Interviewer: The target is the bacterial sulfur carrier protein ThiS: MQITINGKARAVRPGLTVTELVEELELRPQEVAVELNQSLVNRAKRDATVLAEGDSLELVTLVGGG

The starting binder is an antibody Fv, numbered sequentially along each chain: VH: QVQLQESGPGLVKPSETLSLTCTVSGGSYNLRTQSFGWIRQPPGKGLEWIGSIFSGRFTFYNPSLKSRVTISVDTSKNQFSLKMNSMTAADTAVYYCARGFEGPKIGGIFHFPEDFAYWGQGTLVTVSS VL: QSALTQPPSVSGAPGQRVAISCTGSSANIGAGEYVHWYQQLPRTAPKLLIYGNSNRPSGVPDRFSGSQSGTSASLVITGLQPEDEADYFCQSLDTSDMAAVFGTGTKVTVL

This is the structural model for those sequences.
């Protein structure tokens, strides 16, 4: 299925959660902020939030000192 | 050179709402790649972070202030704002606006280092009847 | 919000070395979050002095240096000069609430 991340199209498997997307992007979950279809998805809701065809996501990180 | 300037009232009555605006000039203003914050300093005391906005949309607030603080941006005016409800004498402080460095874009994702590289001059807000 | 702990004051004679500690926790510095340092001269806005643990912005003399280890960070000033008399604050990110957290501040006095 197709979603948009930060304005760019991306193919993902059906049933992908926001938590799984963050993991596949290799991001530290405690440093990530996520907006799905103009609504904030806080960290507690990520496991239960399943992506759908045509979903639009905005993601940023607050960079850690690696 | 990026310049930030706070504006708003210097005197606020107890229980009223503080509204401050920060105007950004002298450099690029790009909400998507930039972060902005508000920090305060009571006279003779240390720095207290109030809140920040990242990419023009992600806001985070000091947990002790979160219930009464709102930070917003004005995309058309190179400005961002602080609103703080229910002011008390303990809120008397110099209020600073600040901007962080732009972090790298990696894999289409902006990374914000959480620094405050550029500061306004500060504006004293006194809460008094 | 918990503050990062700094000594209230340190002092040294001109030309000496002083060090300022910044002690955090496993939720901030110990989680690998960056430490930034600010210099605040009397009655002025803070100025970024060190970012990302050890980097100096343009215009900051190389006698200022930063380091991080474990849950703590340190700012070192070598060749102490009268104009270094100021307040110094560390700052990091607390990952438990994605909040910036400042240190308690250190006054440096030049004797």
């Amino acid at each position: 299925m197709q979603i948009t991340i930060n304005g760019k199209a991306r193919a993902v498997r059906p049933g992908l959660t926001v938590t799984e997307l963050v993991e596949e992007l290799e991001l530290r979950p405690q440093e990530v902020a996520v907006e799905l279809n103009q609504s904030l998805v806080n960290r507690a809701k990520r496991d239960a939030t399943v992506l759908a065809e045509g979903d639009s996501l905005e993601l940023v990180t607050l960079v850690g000192g690696g | 050179q990026v310049q930030l300037q706070e504006s708003g009232p210097g005197l606020v009555k107890p229980s009223e709402t503080l509204s401050l605006t920060c105007t950004v000039s002298g450099g690029s203003y790009n909400l998507r790649t930039q972060s902005f914050g508000w920090i305060r300093q009571p006279p003779g005391k240390g720095l207290e972070w109030i809140g920040s906005i990242f990419s023009g949309r992600f806001t985070f607030y000091n947990p002790s202030l979160k219930s009464r603080v709102t930070i917003s941006v004005d995309t058309s005016k190179n400005q961002f704002s602080l609103k703080m409800n229910s002011m008390t004498a303990a809120d008397t402080a110099v209020y600073y606006c600040a901007r962080g460095f732009e972090g790298p874009k990696i894999g289409g994702i902006f990374h914000f280092p959480e620094d405050f590289a550029y500061w306004g001059q500060g504006t004293l807000v006194t809460v008094s009847s | 919000q918990s503050a990062l702990t700094q000594p209230p004051s340190v002092s040294g004679a001109p030309g000496q070395r002083v060090a300022i500690s910044c002690t955090g926790s496993s939720a901030n510095i110990g989680a690998g979050e960056y430490v930034h340092w600010y210099q605040q001269l009397p009655r002025t806005a803070p100025k970024l002095l060190i970012y990302g643990n050890s980097n100096r912005p343009s215009g900051v003399p190389d006698r200022f240096s930063g380091s991080q280890s474990g849950t703590s960070a340190s700012l070192v000033i070598t060749g102490l000069q009268p104009e270094d008399e100021a307040d110094y604050f560390c700052q990091s990110l607390d990952t438990s609430d994605m909040a910036a957290v400042f240190g308690t501040g250190t006054k440096v006095t030049v004797l």

Where do they meet?

Designer: CDR-H2 covers a strand surface including target Ala33, Glu35, Glu58 and Val60. CDR-H3 pairs with the backbone of target Thr61 and Val63, while VL lies near target Glu31 and the glycine tail. All structures and binding outcomes here are computed, not measured. Each design is compared with the template, the best one so far.

Interviewer: What do VH F60E and F110D together do to binding?

Designer: Decline, as predicted. VH Phe60 rests against target Ala33 and Leu62, and VH Phe110 makes a backbone hydrogen bond with target Thr61. The variant cannot be placed reliably. Carboxylates may suit this partly hydrophobic, partly acidic surface poorly, but neither mutation is isolated.

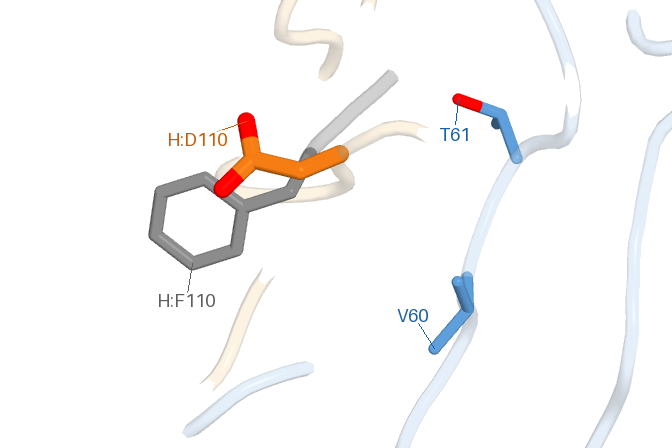
VH F110D beside target Val60 and Thr61, with the old side chain gray, the new one orange and target residues blue. The close-ups each come from a single predicted structure, whose polar contacts are dashed; the text goes by what most predictions agree on, which may be fewer bonds.

Interviewer: Verdict on VH F58V with H111T?

Designer: Detrimental, in the prediction. VH Phe58 spans target Ala33, Val34, Glu35, Leu40, Glu58 and Val60. VH His111 hydrogen-bonds to target Thr61 and touches Val63. Smaller, branched replacements might leave gaps, though there is no dependable pose to confirm that.

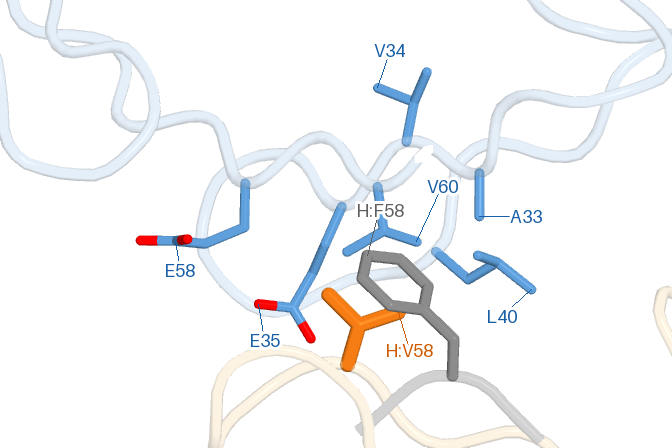
VH F58V among target Ala33, Val34, Glu35, Leu40, Glu58 and Val60.

Interviewer: Would VH D115N with VL E33R mature affinity?

Designer: Yes, predicted affinity rises, and this becomes the template. VL Glu33 sat against target Glu31, like charge beside like. Arginine removes that repulsion and hydrogen-bonds to the backbone of target Gln30 and Leu62. VH Phe112 gains a backbone bond to target Gly64, although VL Ala31, Leu93 and Thr95 lose contacts. VH position 115 has no steady contact either way, so charge relief at VL 33 is a plausible but unisolated explanation.

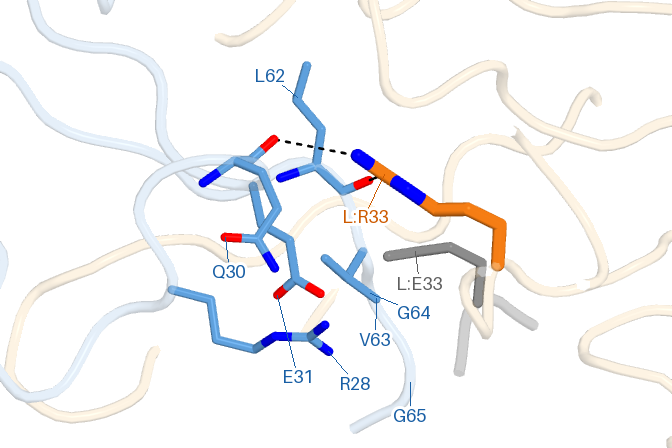
VL E33R near target Gln30, Glu31 and Leu62.

Interviewer: Should VH F60W plus F112Y leave binding intact, or change it?

Designer: Change it, much for the worse, the model predicts. VH Phe60 and Phe112 both lean on target Leu62, and Phe112 also touches Val60 and pairs with the target backbone. No convincing pose emerges. A larger ring or added hydroxyl may not fit there.

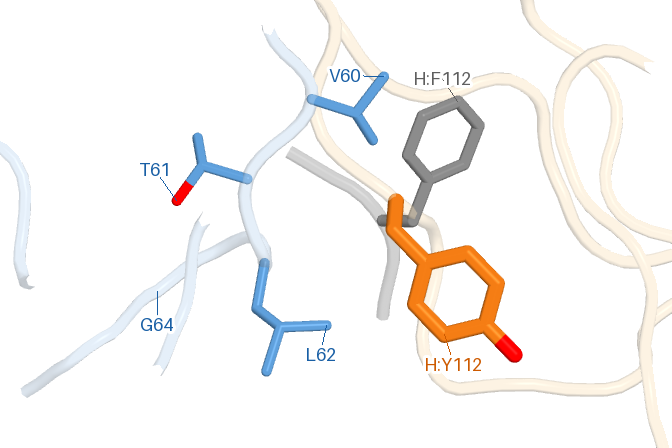
VH F112Y beside target Val60, Thr61, Leu62 and Gly64.

Interviewer: Is the design with VH F58Y and G108S a better binder than the template?

Designer: No, it is predicted to be far poorer, and its placement is uncertain. Tyrosine adds a hydroxyl to the closely surrounded VH Phe58. Serine adds a side chain to VH Gly108, whose backbone hydrogen-bonds to target Asn6. Either could be responsible.

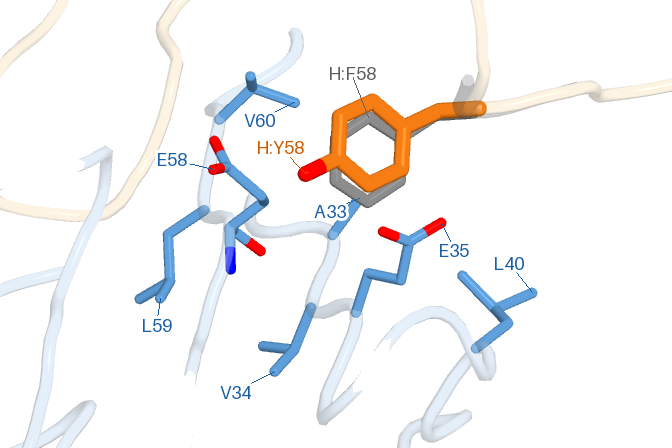
VH F58Y laid onto the template's pose, near target Ala33, Glu35, Leu40 and Val60.

Interviewer: Is VH F112D with VL Y34K harmful or helpful?

Designer: Very harmful, by prediction. VH Phe112 covers target Val60 and Leu62, while VL Tyr34 lies along target Val63, Gly64 and Gly65. Both rings give way to charges, and no reliable pose remains. I infer that this uncharged stretch offers little compensation for the lost packing.

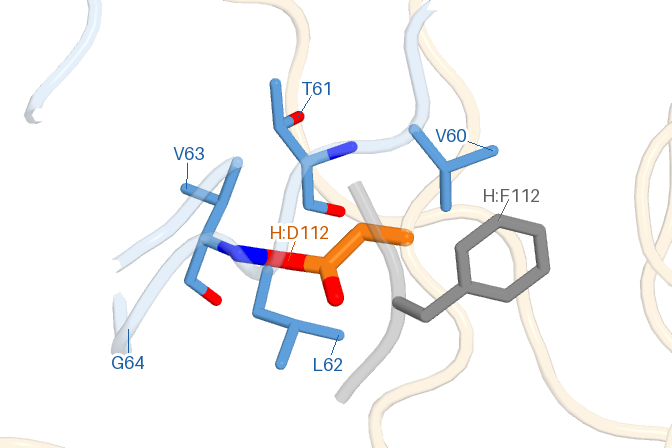
VH F112D beside target Val60 through Gly64.

Interviewer: A verdict on the effect of VH G108N?

Designer: Improvement, as computed, so it is carried forward. Asparagine keeps glycine's backbone bond to target Asn6, adds a hydrogen bond to the backbone of target Ile5, and rests against Lys8. Its amide seems well matched to this exposed backbone. Nearby, VH Ile109 gains contact with target Leu59, while VH Phe112 loses its bond to Gly64.

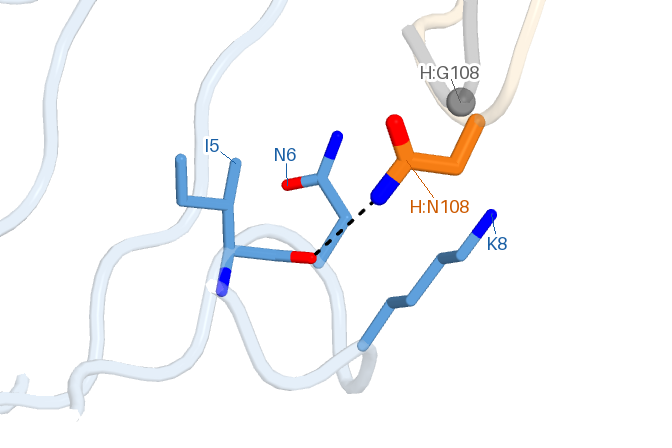
VH G108N beside target Ile5, Asn6 and Lys8.

Interviewer: Your verdict on VH E114I with VL M98L?

Designer: Beneficial in the model, and both join the template. VH Glu114 lay against target Leu62 and Gly64, whereas isoleucine only grazes Leu62 and Val63. VL Met98 lay against target Glu31 and Leu62, whereas leucine brushes Gln30 and Leu62. VH Ile109 also loses target Leu27, and VL Arg33 its bond to Leu62. These thinner contacts don't explain the gain, though removing a charge beside Leu62 might help.

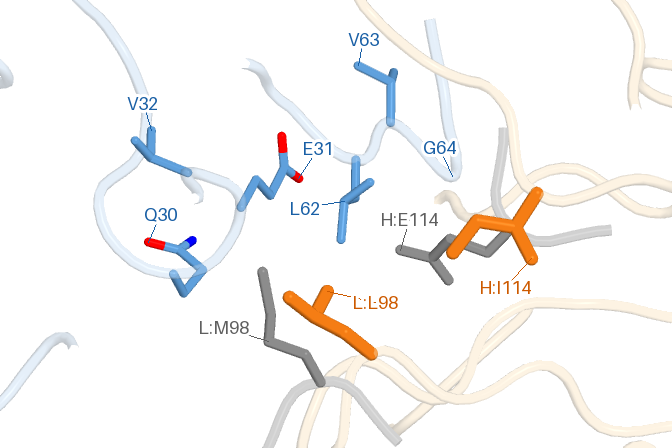
VL M98L and VH E114I near target Gln30, Glu31, Leu62 and Gly64.

Interviewer: Is VL L98V an affinity-maturing mutation?

Designer: No, predicted affinity stays about flat. Valine sits more firmly against target Leu62, as does VH Ile114, but VH Arg57 loses packing with target Glu35. Either aliphatic residue seems acceptable, and the template keeps leucine.

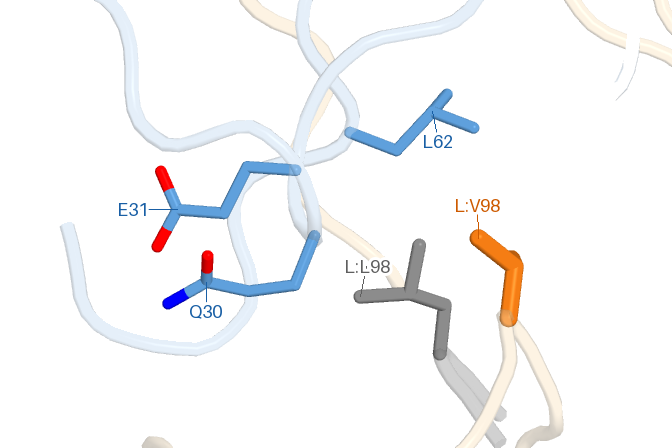
VL L98V near target Gln30, Glu31 and Leu62.

Interviewer: Do VH P104I and F110L leave binding intact, or change it?

Designer: They change predicted binding for the better, and both are kept. VH Leu110 retains the backbone bond to target Thr61, which needs no aromatic ring. VH position 104 has no steady contact before or after. VH Ile109 regains target Leu27, and VL Leu98 meets target Glu31. The loop may settle better, but neither mutation can take sole credit.

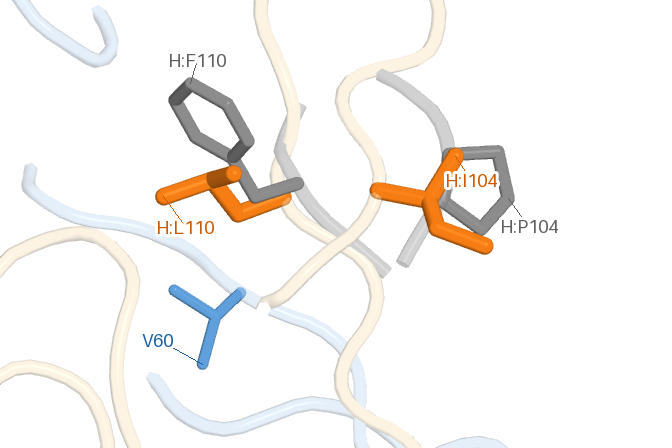
VH F110L and P104I, shown with target Val60.

Interviewer: Does VH F58R make a better binder than the template?

Designer: No, a far poorer one in the prediction, with no trustworthy pose. Target Glu35 and Glu58 might seem to invite arginine, but VH Phe58 also covers target Ala33, Val34, Leu40 and Val60. This single mutation suggests that nonpolar coverage matters more here than charge pairing.

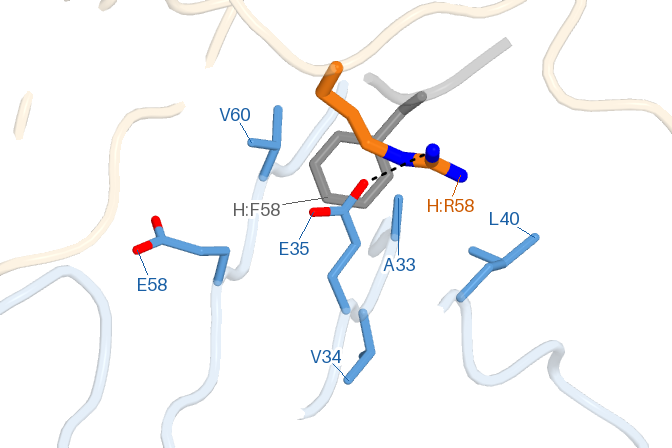
VH F58R among target Ala33, Glu35, Leu40, Glu58 and Val60.

Interviewer: Harmful or helpful, VH H111F?

Designer: Predicted to be very harmful. Phenylalanine still touches target Thr61 and Val63 and even reaches Leu27, but it cannot make histidine's hydrogen bond to Thr61. That polar link appears to be worth more than the extra hydrophobic contact.

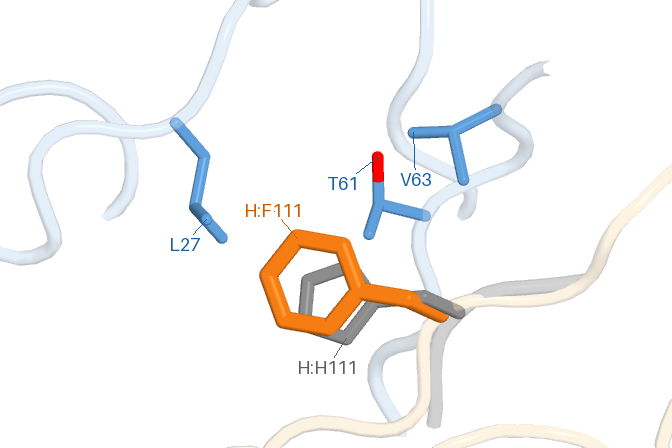
VH H111F beside target Leu27, Thr61 and Val63.

Interviewer: Sum up the binding consequence of VH F54Y.

Designer: None, to judge from the prediction. Both rings rest against target Leu62, and the hydroxyl finds no new partner. The template keeps phenylalanine.

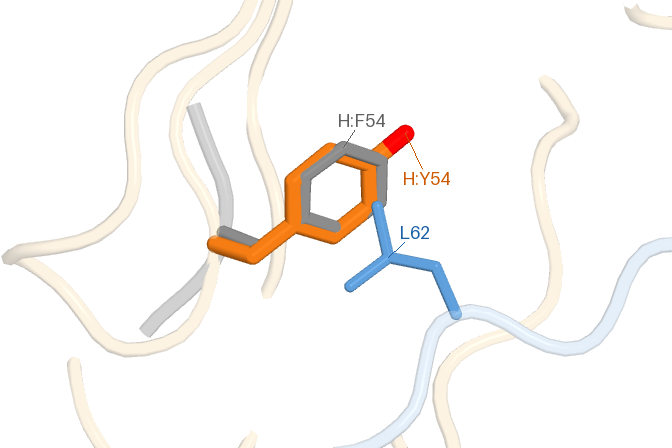
VH F54Y beside target Leu62.

Interviewer: And the verdict on VL G32S?

Designer: Neutral, as modelled, so glycine stays. It skims target Gly64 through Gly66, while serine skims only Gly64. VH Ile114 gains a backbone bond to target Val63, and VL His36 engages Gly64 and Gly65. However, target Glu31 loses its contact with VL Leu98 and a salt bridge that VL Arg33 makes in the template. The changes may cancel.

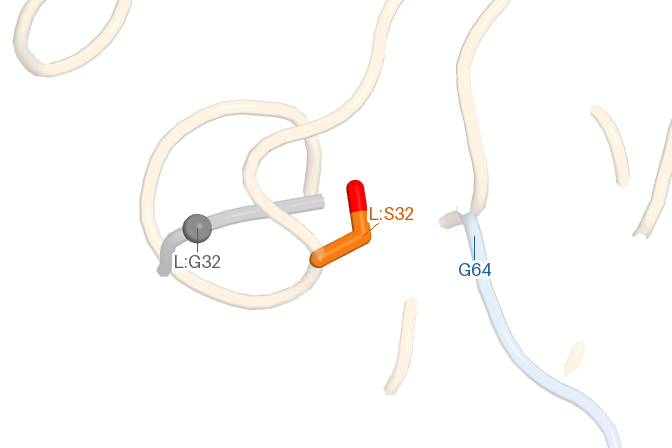
VL G32S near target Gly64, with the old binder laid onto the new pose.

Interviewer: Would VH G56N with P113N count as affinity-maturing?

Designer: No, it erodes predicted affinity. VH position 56 has no steady contact in either form. VH Pro113 lightly touches target Val63, and asparagine extends that faint contact to Gly64 and Gly65. The contacts don't explain the decline; replacing glycine or proline could alter loop shape.

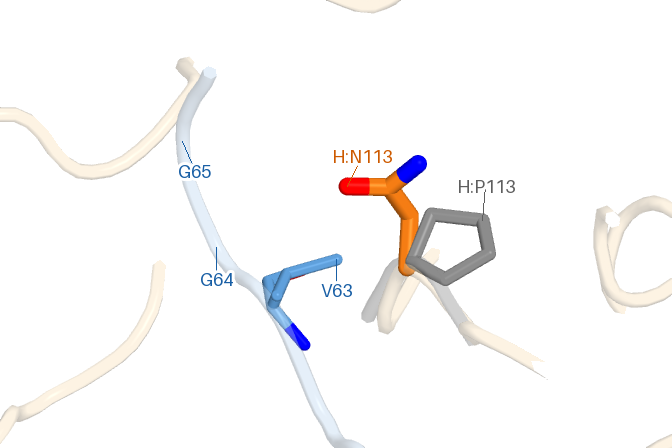
VH P113N near target Val63, Gly64 and Gly65.

Interviewer: Should I expect VH P113N with VL T95D to leave binding intact?

Designer: No, expect a change for the worse. VH Asn113 grazes target Val63, as proline does. VL Asp95 brushes target Gln30, where threonine had no steady contact, and VL Leu98 loses target Glu31. Both designs with P113N decline, hinting that proline braces CDR-H3, though it is never mutated alone.

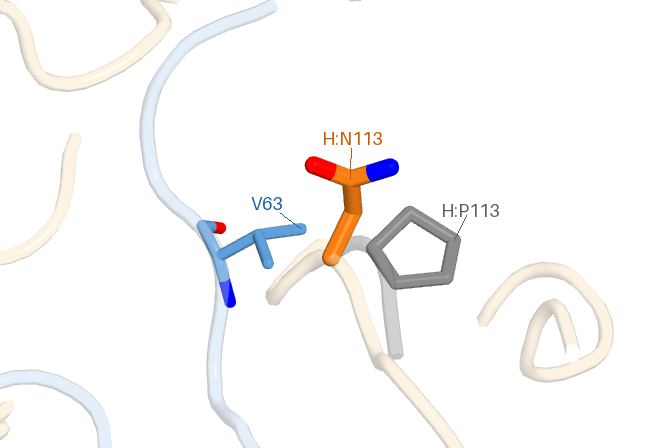
VH P113N beside target Val63.

Interviewer: Which design is best overall?

Designer: The one carrying VH P104I, G108N, F110L, E114I and D115N with VL E33R and M98L: VH: QVQLQESGPGLVKPSETLSLTCTVSGGSYNLRTQSFGWIRQPPGKGLEWIGSIFSGRFTFYNPSLKSRVTISVDTSKNQFSLKMNSMTAADTAVYYCARGFEGIKIGNILHFPINFAYWGQGTLVTVSS VL: QSALTQPPSVSGAPGQRVAISCTGSSANIGAGRYVHWYQQLPRTAPKLLIYGNSNRPSGVPDRFSGSQSGTSASLVITGLQPEDEADYFCQSLDTSDLAAVFGTGTKVTVL

It is predicted to bind far better than the start, with moderate confidence in its interface.

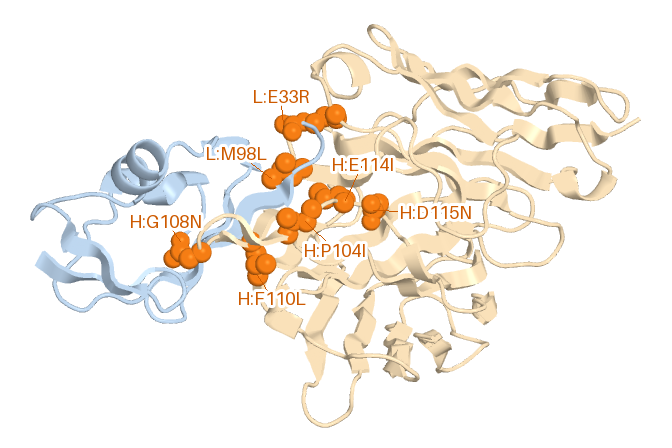
The whole final complex, target pale blue and binder pale orange, with side chains that differ from the start as orange spheres.

Interviewer: What does this target want from a binder?

Designer: The predictions favor phenylalanine at VH 58, over the patch around target Val60, with VH Arg32 and Arg57 pairing with target Glu58 and Glu35. They favor CDR-H3 backbone pairing through VH Leu110 and Phe112, plus polar partners: VH His111 for target Thr61 and VH Asn108 for the Ile5 backbone.

Target Leu62 suits nonpolar neighbors, with phenylalanine or tyrosine at VH 54 and leucine or valine at VL 98. On evidence from paired mutations only, the predictions also favor VL Arg33 beside target Glu31, and retaining VH Phe60, Phe112 and Pro113 and VL Tyr34.

They argue against putting charges in place of the aromatics that cover the target, leaving an acid against target Glu31, or trading the VH His111 hydrogen bond for hydrophobic bulk.